# Binder substitutions at a surface of diaminobutyrate--2-oxoglutarate aminotransferase

The binder covers a surface formed by the target's extended N-terminal segment and by helices and loops near its C-terminus. The target is diaminobutyrate--2-oxoglutarate aminotransferase from Cellvibrionales, possibly a single domain of it.

Target sequence: MKFPIPEPSALKHKVQLSLEEIILIFNDSFSFRYNIRLEGGANEPIYLPSNSDCKTNRLIFRNNYISSALHEVAHWCLAGDERREKIDYGYWYNSDGRSNIAQKKFEQVEVKPQALEWIFSVASNNTFHISVDNIDGDREPSWYFSKSISDQVHSWCTESLPNRALLFVNALVCYTGINPFDSSLYQFCSDQ

Starting minibinder, 63 residues: SKNEFIRDFVAKMANMTSDSPYTLAQLEQLLEAFIADHGPEDGYRLERFRITKEGDQWYIEAR

Structure prediction before any mutation:
């Protein structure tokens, strides 16, 4: 028996998800299977595995920004099983950005996480900006870094996401109705 | 059943928005996402379904 797949609507007003909704969606999606909770309010991001005092793994993002939350979820979706069993203090090994080698290494390890962050931002109908670890006054990402992130996003529009990322994207778009694999949603803009 | 699973997937797709028509790759990823949410414990896999196009209309069926 064949079932017709309905055409997507072009005219819907798209719902923008709030930080509280994103936290609830993450926790509903992953708390049972991964025993994990997404939390804000840290000065620096940290992953805390469960212990005798707290039975839940905790993925803690910086302050209360949606971008910080989605960024940490992206890293978590890419992390292997061993890394999820250890305390992870996030960025402090490469935070200063003063060395050209350190900056190039930062960019190399950040392509996939920021590509996922972009997809999660689009799926939740929120704005994405590339994050750089740059202490000079420019604050703009390199063209090569920006292009690498875009290439990765467009590759994932036609290839499978990592499993946890796929689950999270599906949960987000259940609320927004956005097709996150529509590559036209991922465009560079000089003022965004 | 597979037909009930397909009806639930199609019902989800009725709420989707997009600026362009679906491609096969997009539909396969959306189905894979739906399977990941509902199907691994029930034994559903992407290979158990077929997505075809007749004219301008996409269809899904169980294999």
């Amino acid at each position: 028996m064949k079932f017709p797949i309905p055409e997507p609507s072009a005219l819907k007003h798209k719902v923008q998800l709030s930080l509280e909704e994103i936290i609830l969606i993450f926790n509903d999606s992953f708390s049972f299977r991964y025993n994990i909770r997404l939390e804000g309010g840290a000065n620096e991001p940290i992953y805390l595995p469960s212990n005798s005092d707290c039975k839940t793994n905790r993925l803690i993002f910086r302050n209360n920004y949606i971008s910080s939350a989605l960024h940490e979820v992206a890293h978590w979706c890419l992390a292997g099983d061993e890394r999820r069993e250890k305390i992870d203090y996030g960025y402090w090994y490469n935070s200063d950005g003063r060395s050209n080698i350190a900056q190039k290494k930062f960019e190399q390890v950040e392509v996939k996480p920021q590509a996922l962050e972009w997809i999660f931002s689009v799926a939740s109908n929120n704005t994405f900006h590339i994050s750089v670890d740059n202490i000079d006054g420019d604050r703009e990402p390199s063209w090569y870094f920006s292009k690498s992130i875009s290439d990765q996003v467009h590759s994932w529009c036609t290839e499978s996401l990592p499993n946890r990322a796929l689950l999270f994207v599906n949960a987000l778009v259940c609320y927004t109705g956005i097709n996150p694999f529509d590559s036209s949603l991922y465009q560079f803009c000089s003022d965004q | 059943s597979k037909n009930e699973f397909i009806r639930d997937f199609v019902a989800k797709m009725a709420n989707m928005t997009s600026d362009s028509p679906y491609t096969l790759a997009q539909l396969e990823q959306l189905l894979e996402a739906f399977i990941a949410d509902h199907g691994p414990e029930d034994g559903y896999r992407l290979e158990r379904f077929r997505i075809t196009k007749e004219g301008d209309q996409w269809y899904i069926e169980a294999r």

The binder's first helix and second strand lie along the target's N-terminal segment, its second helix faces the target's helices, and the loop joining its helices touches both regions. All structures and binding outcomes are computational estimates, and none has been measured. Each variant is built on the running best and compared with it.

## The second helix, loop and strands

The first variant combines Q to K at position 26 with I to T at position 51. Binder Q26 rests against target F181 and hydrogen-bonds to its backbone, while binder I51 grazes target I5. Predicted affinity falls. The model cannot place the variant reliably; the added charge or a more polar strand residue could be responsible.

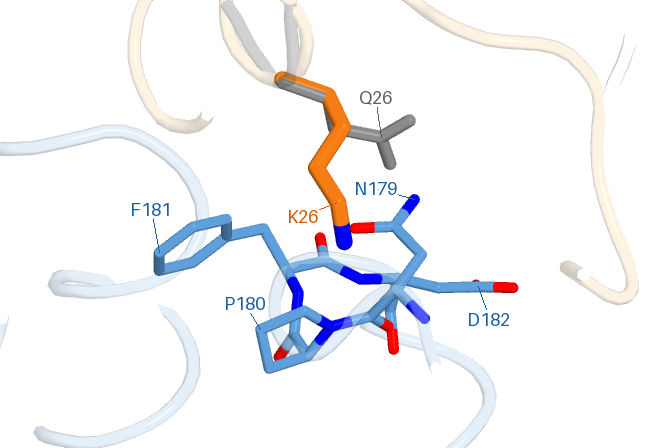
Q to K at position 26, overlaid on the earlier pose near target N179, F181 and D182, with the old side chain gray, the new one orange and target residues blue. Only one of the repeated predictions is pictured each time, with dashes for its possible hydrogen bonds; the description keeps to bonds found in a majority of the models.

Next come M to V at position 13 and T to Y at position 17. Binder M13 touches target I5, and binder T17 meets target S9 and hydrogen-bonds to G177 and N179. The result is a large predicted loss, with no dependable pose. Valine may not reach far enough, or tyrosine may crowd the loop.

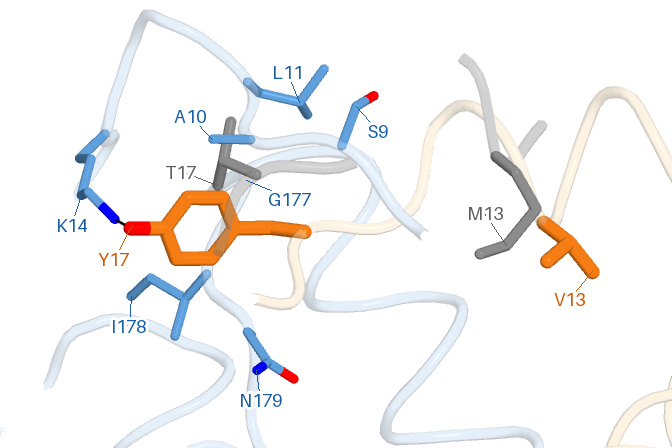
T to Y at position 17 and M to V at position 13, with target S9, L11, G177 and N179.

D to A at position 37 is paired with Y to W at position 59. Binder D37 only brushes target L167 and N170, and binder Y59 lies against target K2 and P4. This variant is far superior by the score and becomes the running best. Binder W59 also reaches target F3, while A37 settles against target N170 and H38 hydrogen-bonds to it, although some loop contacts disappear. The broader ring and the removal of a poorly partnered charge may each help.

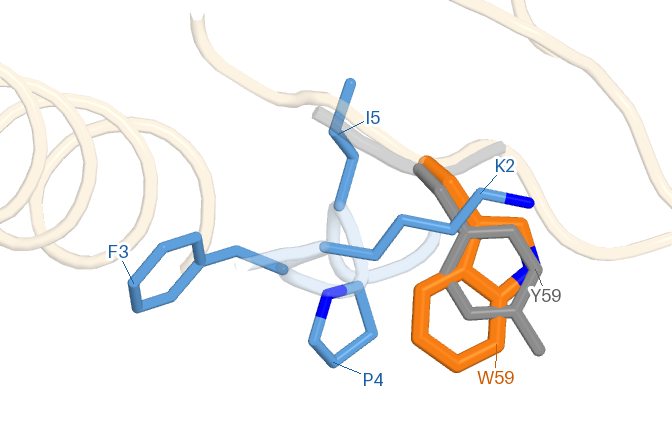
Y to W at position 59, with target K2, F3, P4 and I5.

## The helices and their neighbors

The following variant carries N to E at position 15 and E to Y at position 32. Binder N15 skims target G177; binder E32 hydrogen-bonds to target S160 and touches L166. It is a much poorer predicted binder. Y32 hydrogen-bonds to target N163 instead, E15 remains marginal, and binder A37 and H38 lose target N170. The rigid ring may nudge the helix away.

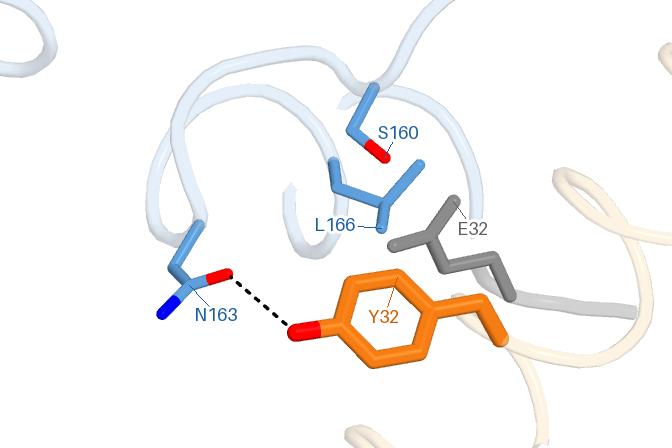
E to Y at position 32, with target S160, N163 and L166.

K to R at position 12 accompanies Q to F at position 29. Binder K12 hydrogen-bonds to target N170 and touches C174, while binder Q29 hydrogen-bonds to the backbone of target W156 and E159. Predicted affinity falls sharply, and the pose becomes uncertain. Phenylalanine cannot supply glutamine's hydrogen bonds, though the bulkier arginine may also matter.

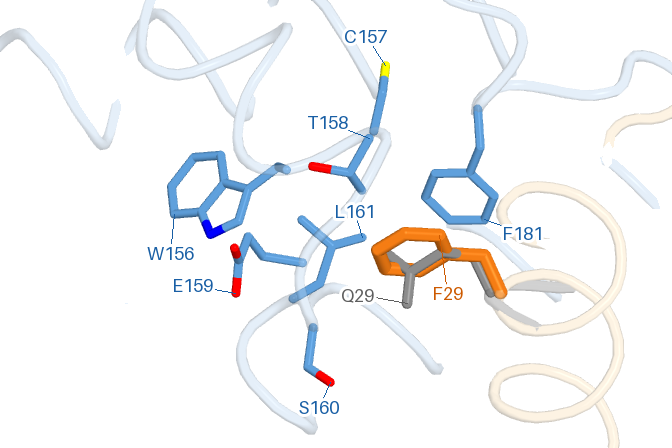
Q to F at position 29, with target W156, T158, E159 and F181.

Another pair is R to H at position 7 and E to V at position 54. Binder R7 leans on target F3, and binder E54 forms a salt bridge with target K2. By the model, the variant is much less likely to bind. Neither new residue keeps a stable contact, and the binder shifts. Losing these holds plausibly loosens its grip on the target's N-terminus.

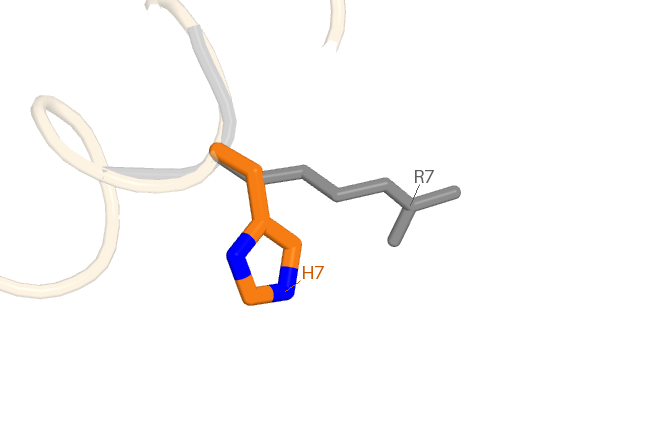
R to H at position 7, with the old binder overlaid on the new pose and no target residue near enough to draw.

Within the loop, M to V at position 16 joins D to P at position 19. Binder M16 touches target G177 and N179 and shares a backbone hydrogen bond with S9; binder D19 has no persistent partner. A large predicted loss follows, without a trustworthy pose. Both residues restrict the backbone, which together may strain the loop in this design.

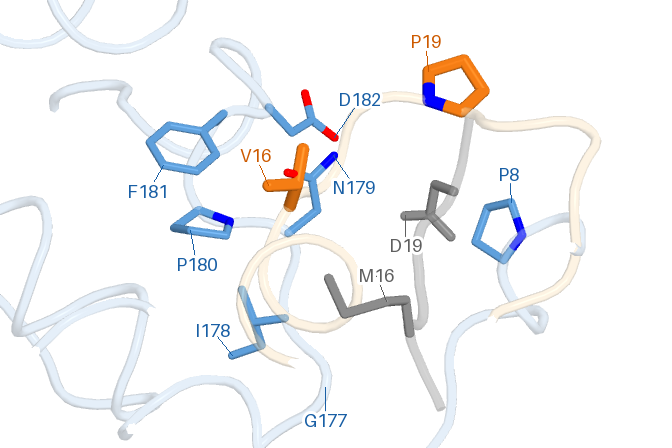
M to V at position 16 and D to P at position 19, overlaid on the earlier pose near target P8, G177, N179 and D182.

L to R at position 27 comes with A to L at position 62. Binder L27 contacts target I5, whereas binder A62 has no regular contact. The variant is far inferior by the score. Binder L62 forms a backbone hydrogen bond with target M1, but R27 loses contact and the pose moves. A charged side chain probably suits the nonpolar site around target I5 poorly.

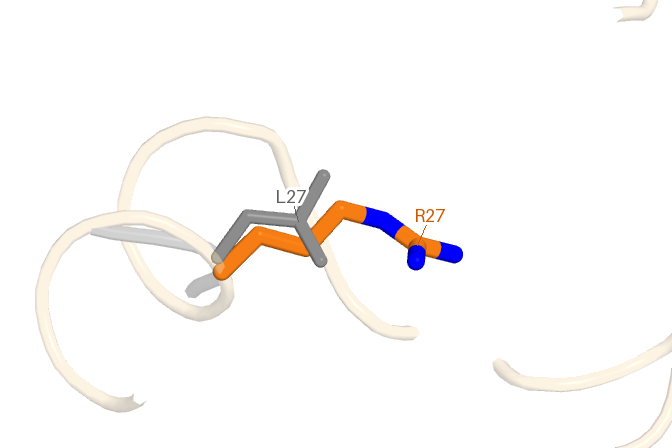
L to R at position 27, with the old binder overlaid on the new pose and no target residue within drawing range.

The second helix then receives A to Q at position 33 and F to V at position 34. Both original residues lightly touch target N170, and A33 also grazes target L166. Predicted affinity drops steeply, and no reliable placement emerges. Glutamine may lack room, or losing phenylalanine may weaken the binder's own fold.

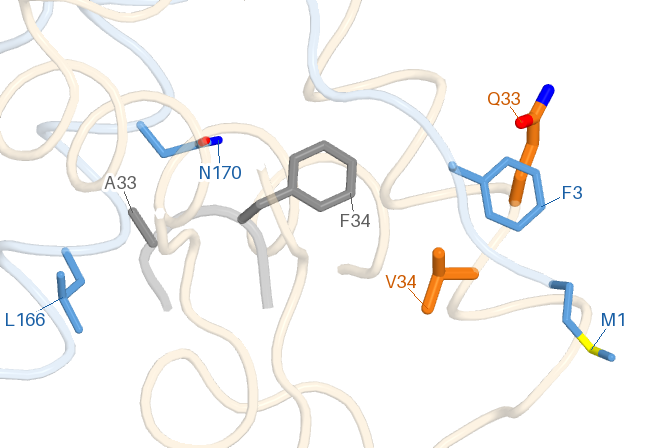
A to Q at position 33 and F to V at position 34, overlaid on the earlier pose near target F3, L166 and N170.

R to E at position 7 is combined with A to H at position 36. Binder R7 touches target F3, and binder A36 touches target L167. This is a poorer predicted binder. Both contacts survive, while binder A25 and Q29 lose target T158 and other contacts form. These mixed changes offer no clear explanation.

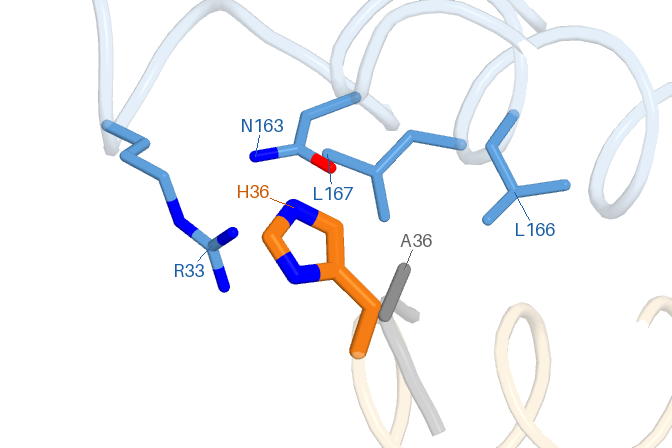
A to H at position 36, with target R33, N163, L166 and L167.

## The loop and its flanking contacts

M to V at position 16 returns, now with E to R at position 32. Binder M16 contacts target S9, G177 and N179, and binder E32 contacts target S160 and L166. Predicted affinity rises, and both substitutions enter the running best. V16 keeps only the backbone bond to target S9, and R32 lies against target S160 and L166. Arginine may suit a region that includes the acidic target E159, although no salt bridge appears.

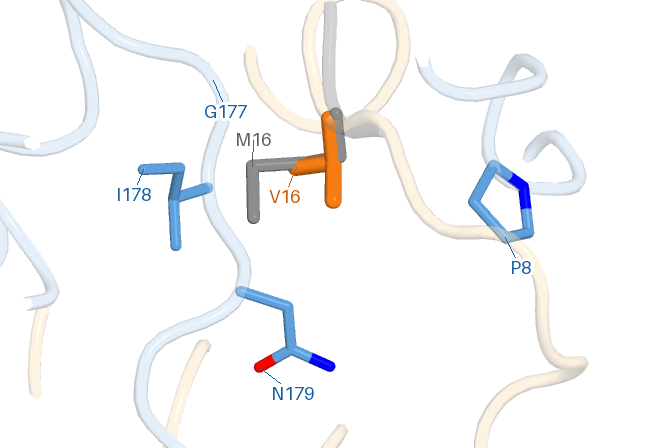
M to V at position 16, with target P8, G177, I178 and N179.

V to E at position 16 is tested with I to V at position 51. Binder V16 bonds through its backbone to target S9, and binder I51 just reaches target I5. The model finds binding much less likely and leaves the pose unresolved. Glutamate may be costly in a site that accepts nonpolar residues, or the shorter strand residue may loosen the fold.

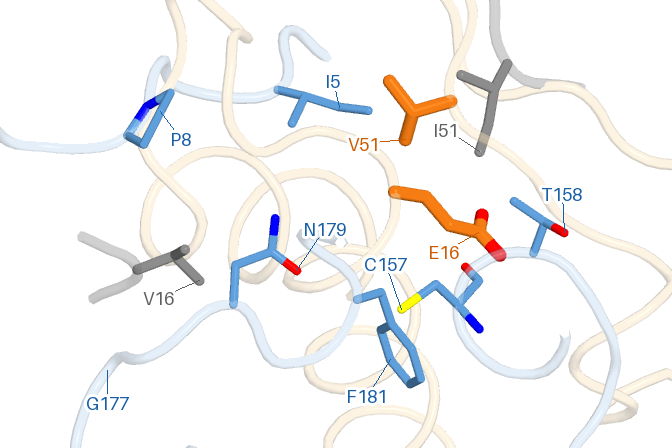
V to E at position 16 and I to V at position 51, overlaid on the earlier pose near target I5, P8, G177 and N179.

D to P at position 19 now accompanies Q to S at position 26. Binder D19 touches target L11, while binder Q26 hydrogen-bonds to target N179 and touches F181. Predicted affinity is essentially unchanged, so the running best stays. P19 adds contact with target D182 and L185; S26 keeps F181 but loses the hydrogen bond. These effects may cancel. Valine 16 and proline 19 coexist here, so their earlier predicted loss apparently depends on the surrounding sequence.

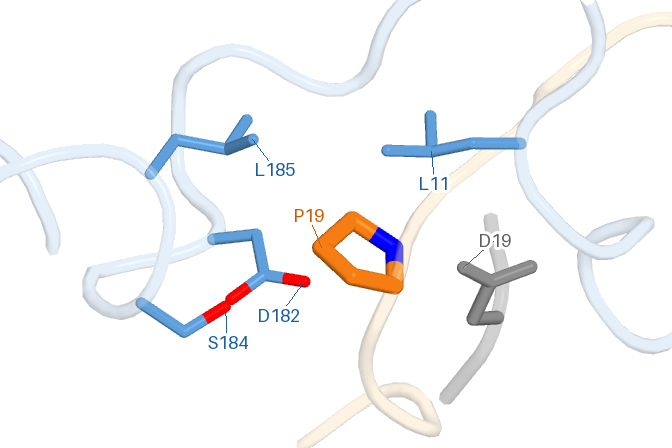
D to P at position 19, with target L11, D182, S184 and L185.

N to D at position 3 is paired with V to M at position 16. Binder N3 touches target F3, and binder V16 has its backbone bond to target S9. The variant is level by the score and is not retained. D3 keeps its contact, and M16 regains target G177 and N179. This hints that R32 contributes more than V16 to their joint predicted gain, though D3 confounds the comparison.

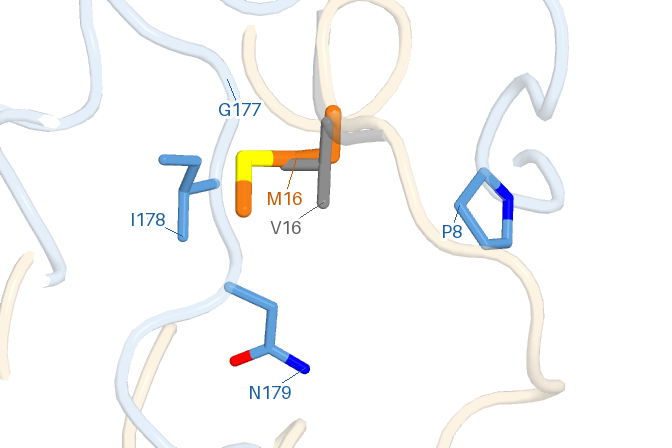
V to M at position 16, with target P8, G177, I178 and N179.

The loop next takes S to D at position 18 and Y to W at position 22. Binder S18 touches target P8 and shares a backbone bond with S9; binder Y22 rests on target E7 and P8. The pair gives a predicted gain and is carried forward. D18 hydrogen-bonds to target N179, while W22 hydrogen-bonds to the backbone of target P6 and extends to N179. These additions seemingly outweigh the like charges of binder D18 and nearby target D182.

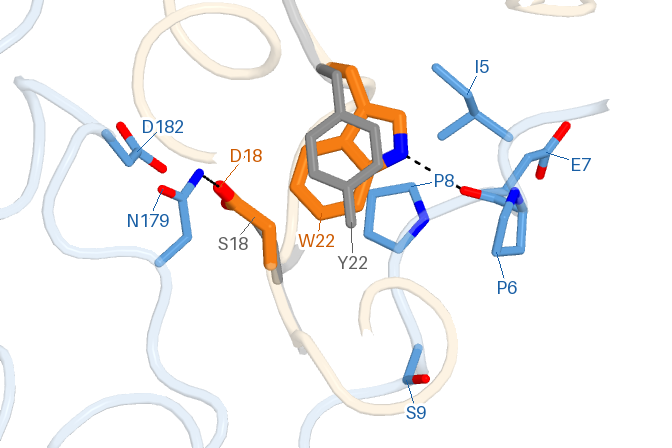
S to D at position 18 and Y to W at position 22, with target P6, E7, P8, N179 and D182.

D to H at position 18 is tried with Q to D at position 29. Binder D18 contacts target P8, N179 and D182, and binder Q29 bonds to the backbone of target W156 and E159. Predicted affinity falls markedly, and the model settles on no credible pose. Aspartate is shorter than glutamine and lacks its hydrogen-bond donor, while histidine may crowd the loop.

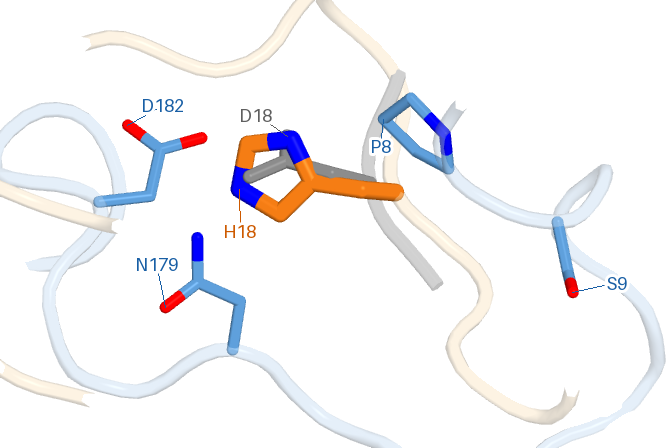
D to H at position 18, overlaid on the earlier pose near target P8, S9, N179 and D182.

## The strand along the target's N-terminus

Q to L at position 57 comes with E to Q at position 61. Binder Q57 hydrogen-bonds to the backbone of target I5, and binder E61 lies against target K2. The variant is a far poorer predicted binder, with an uncertain pose. Leucine cannot make that side-chain bond, and glutamine removes a likely attraction to the lysine.

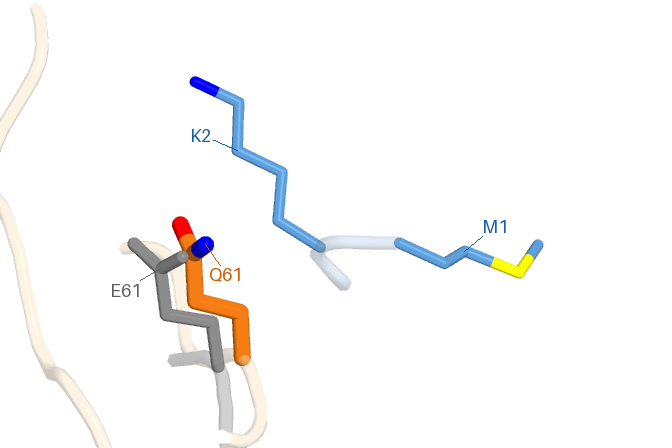
E to Q at position 61, with target M1 and K2.

## What the target's surface favors

The overall best carries D18, W22, V16, R32, A37 and W59. It is far superior to the start by the score, with a confidently predicted interface.

Final sequence: SKNEFIRDFVAKMANVTDDSPWTLAQLEQLLRAFIAAHGPEDGYRLERFRITKEGDQWWIEAR

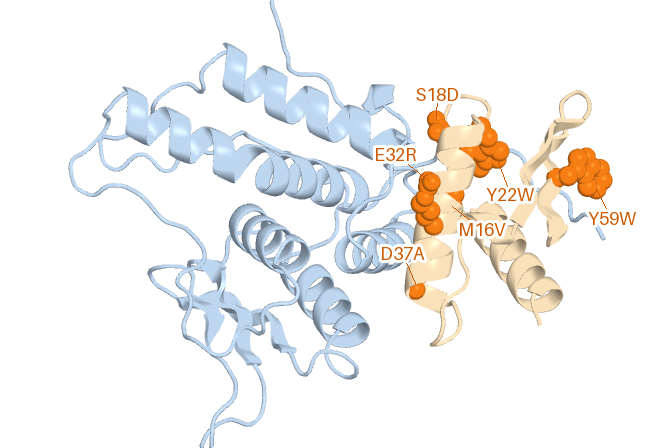
The final complex, with the target pale blue, the binder pale orange and side chains that differ from the start as orange spheres.

Because the substitutions come in pairs, individual preferences remain inferences. Along the target's N-terminus, the predictions favor backbone pairing through binder W58 and I60, a broad aromatic at 59, a hydrogen-bonding glutamine at 57, and acidic residues at 54 and 61 near target K2. Nonpolar binder M13 and L27 cover target I5.

Against the target's helices, they favor glutamine at binder position 29 for backbone hydrogen bonds, arginine at 32, and small residues at 33, 36 and 37, with binder K12 and H38 bonding to target N170. In the binder's loop, they favor valine or methionine at 16, threonine at 17, and aspartate at 18 together with tryptophan at 22.

The predictions argue against charge at binder positions 16 and 27, bulky rings at 17 and 32, shortening I51, and removing the side-chain hydrogen bonds of Q29 or Q57.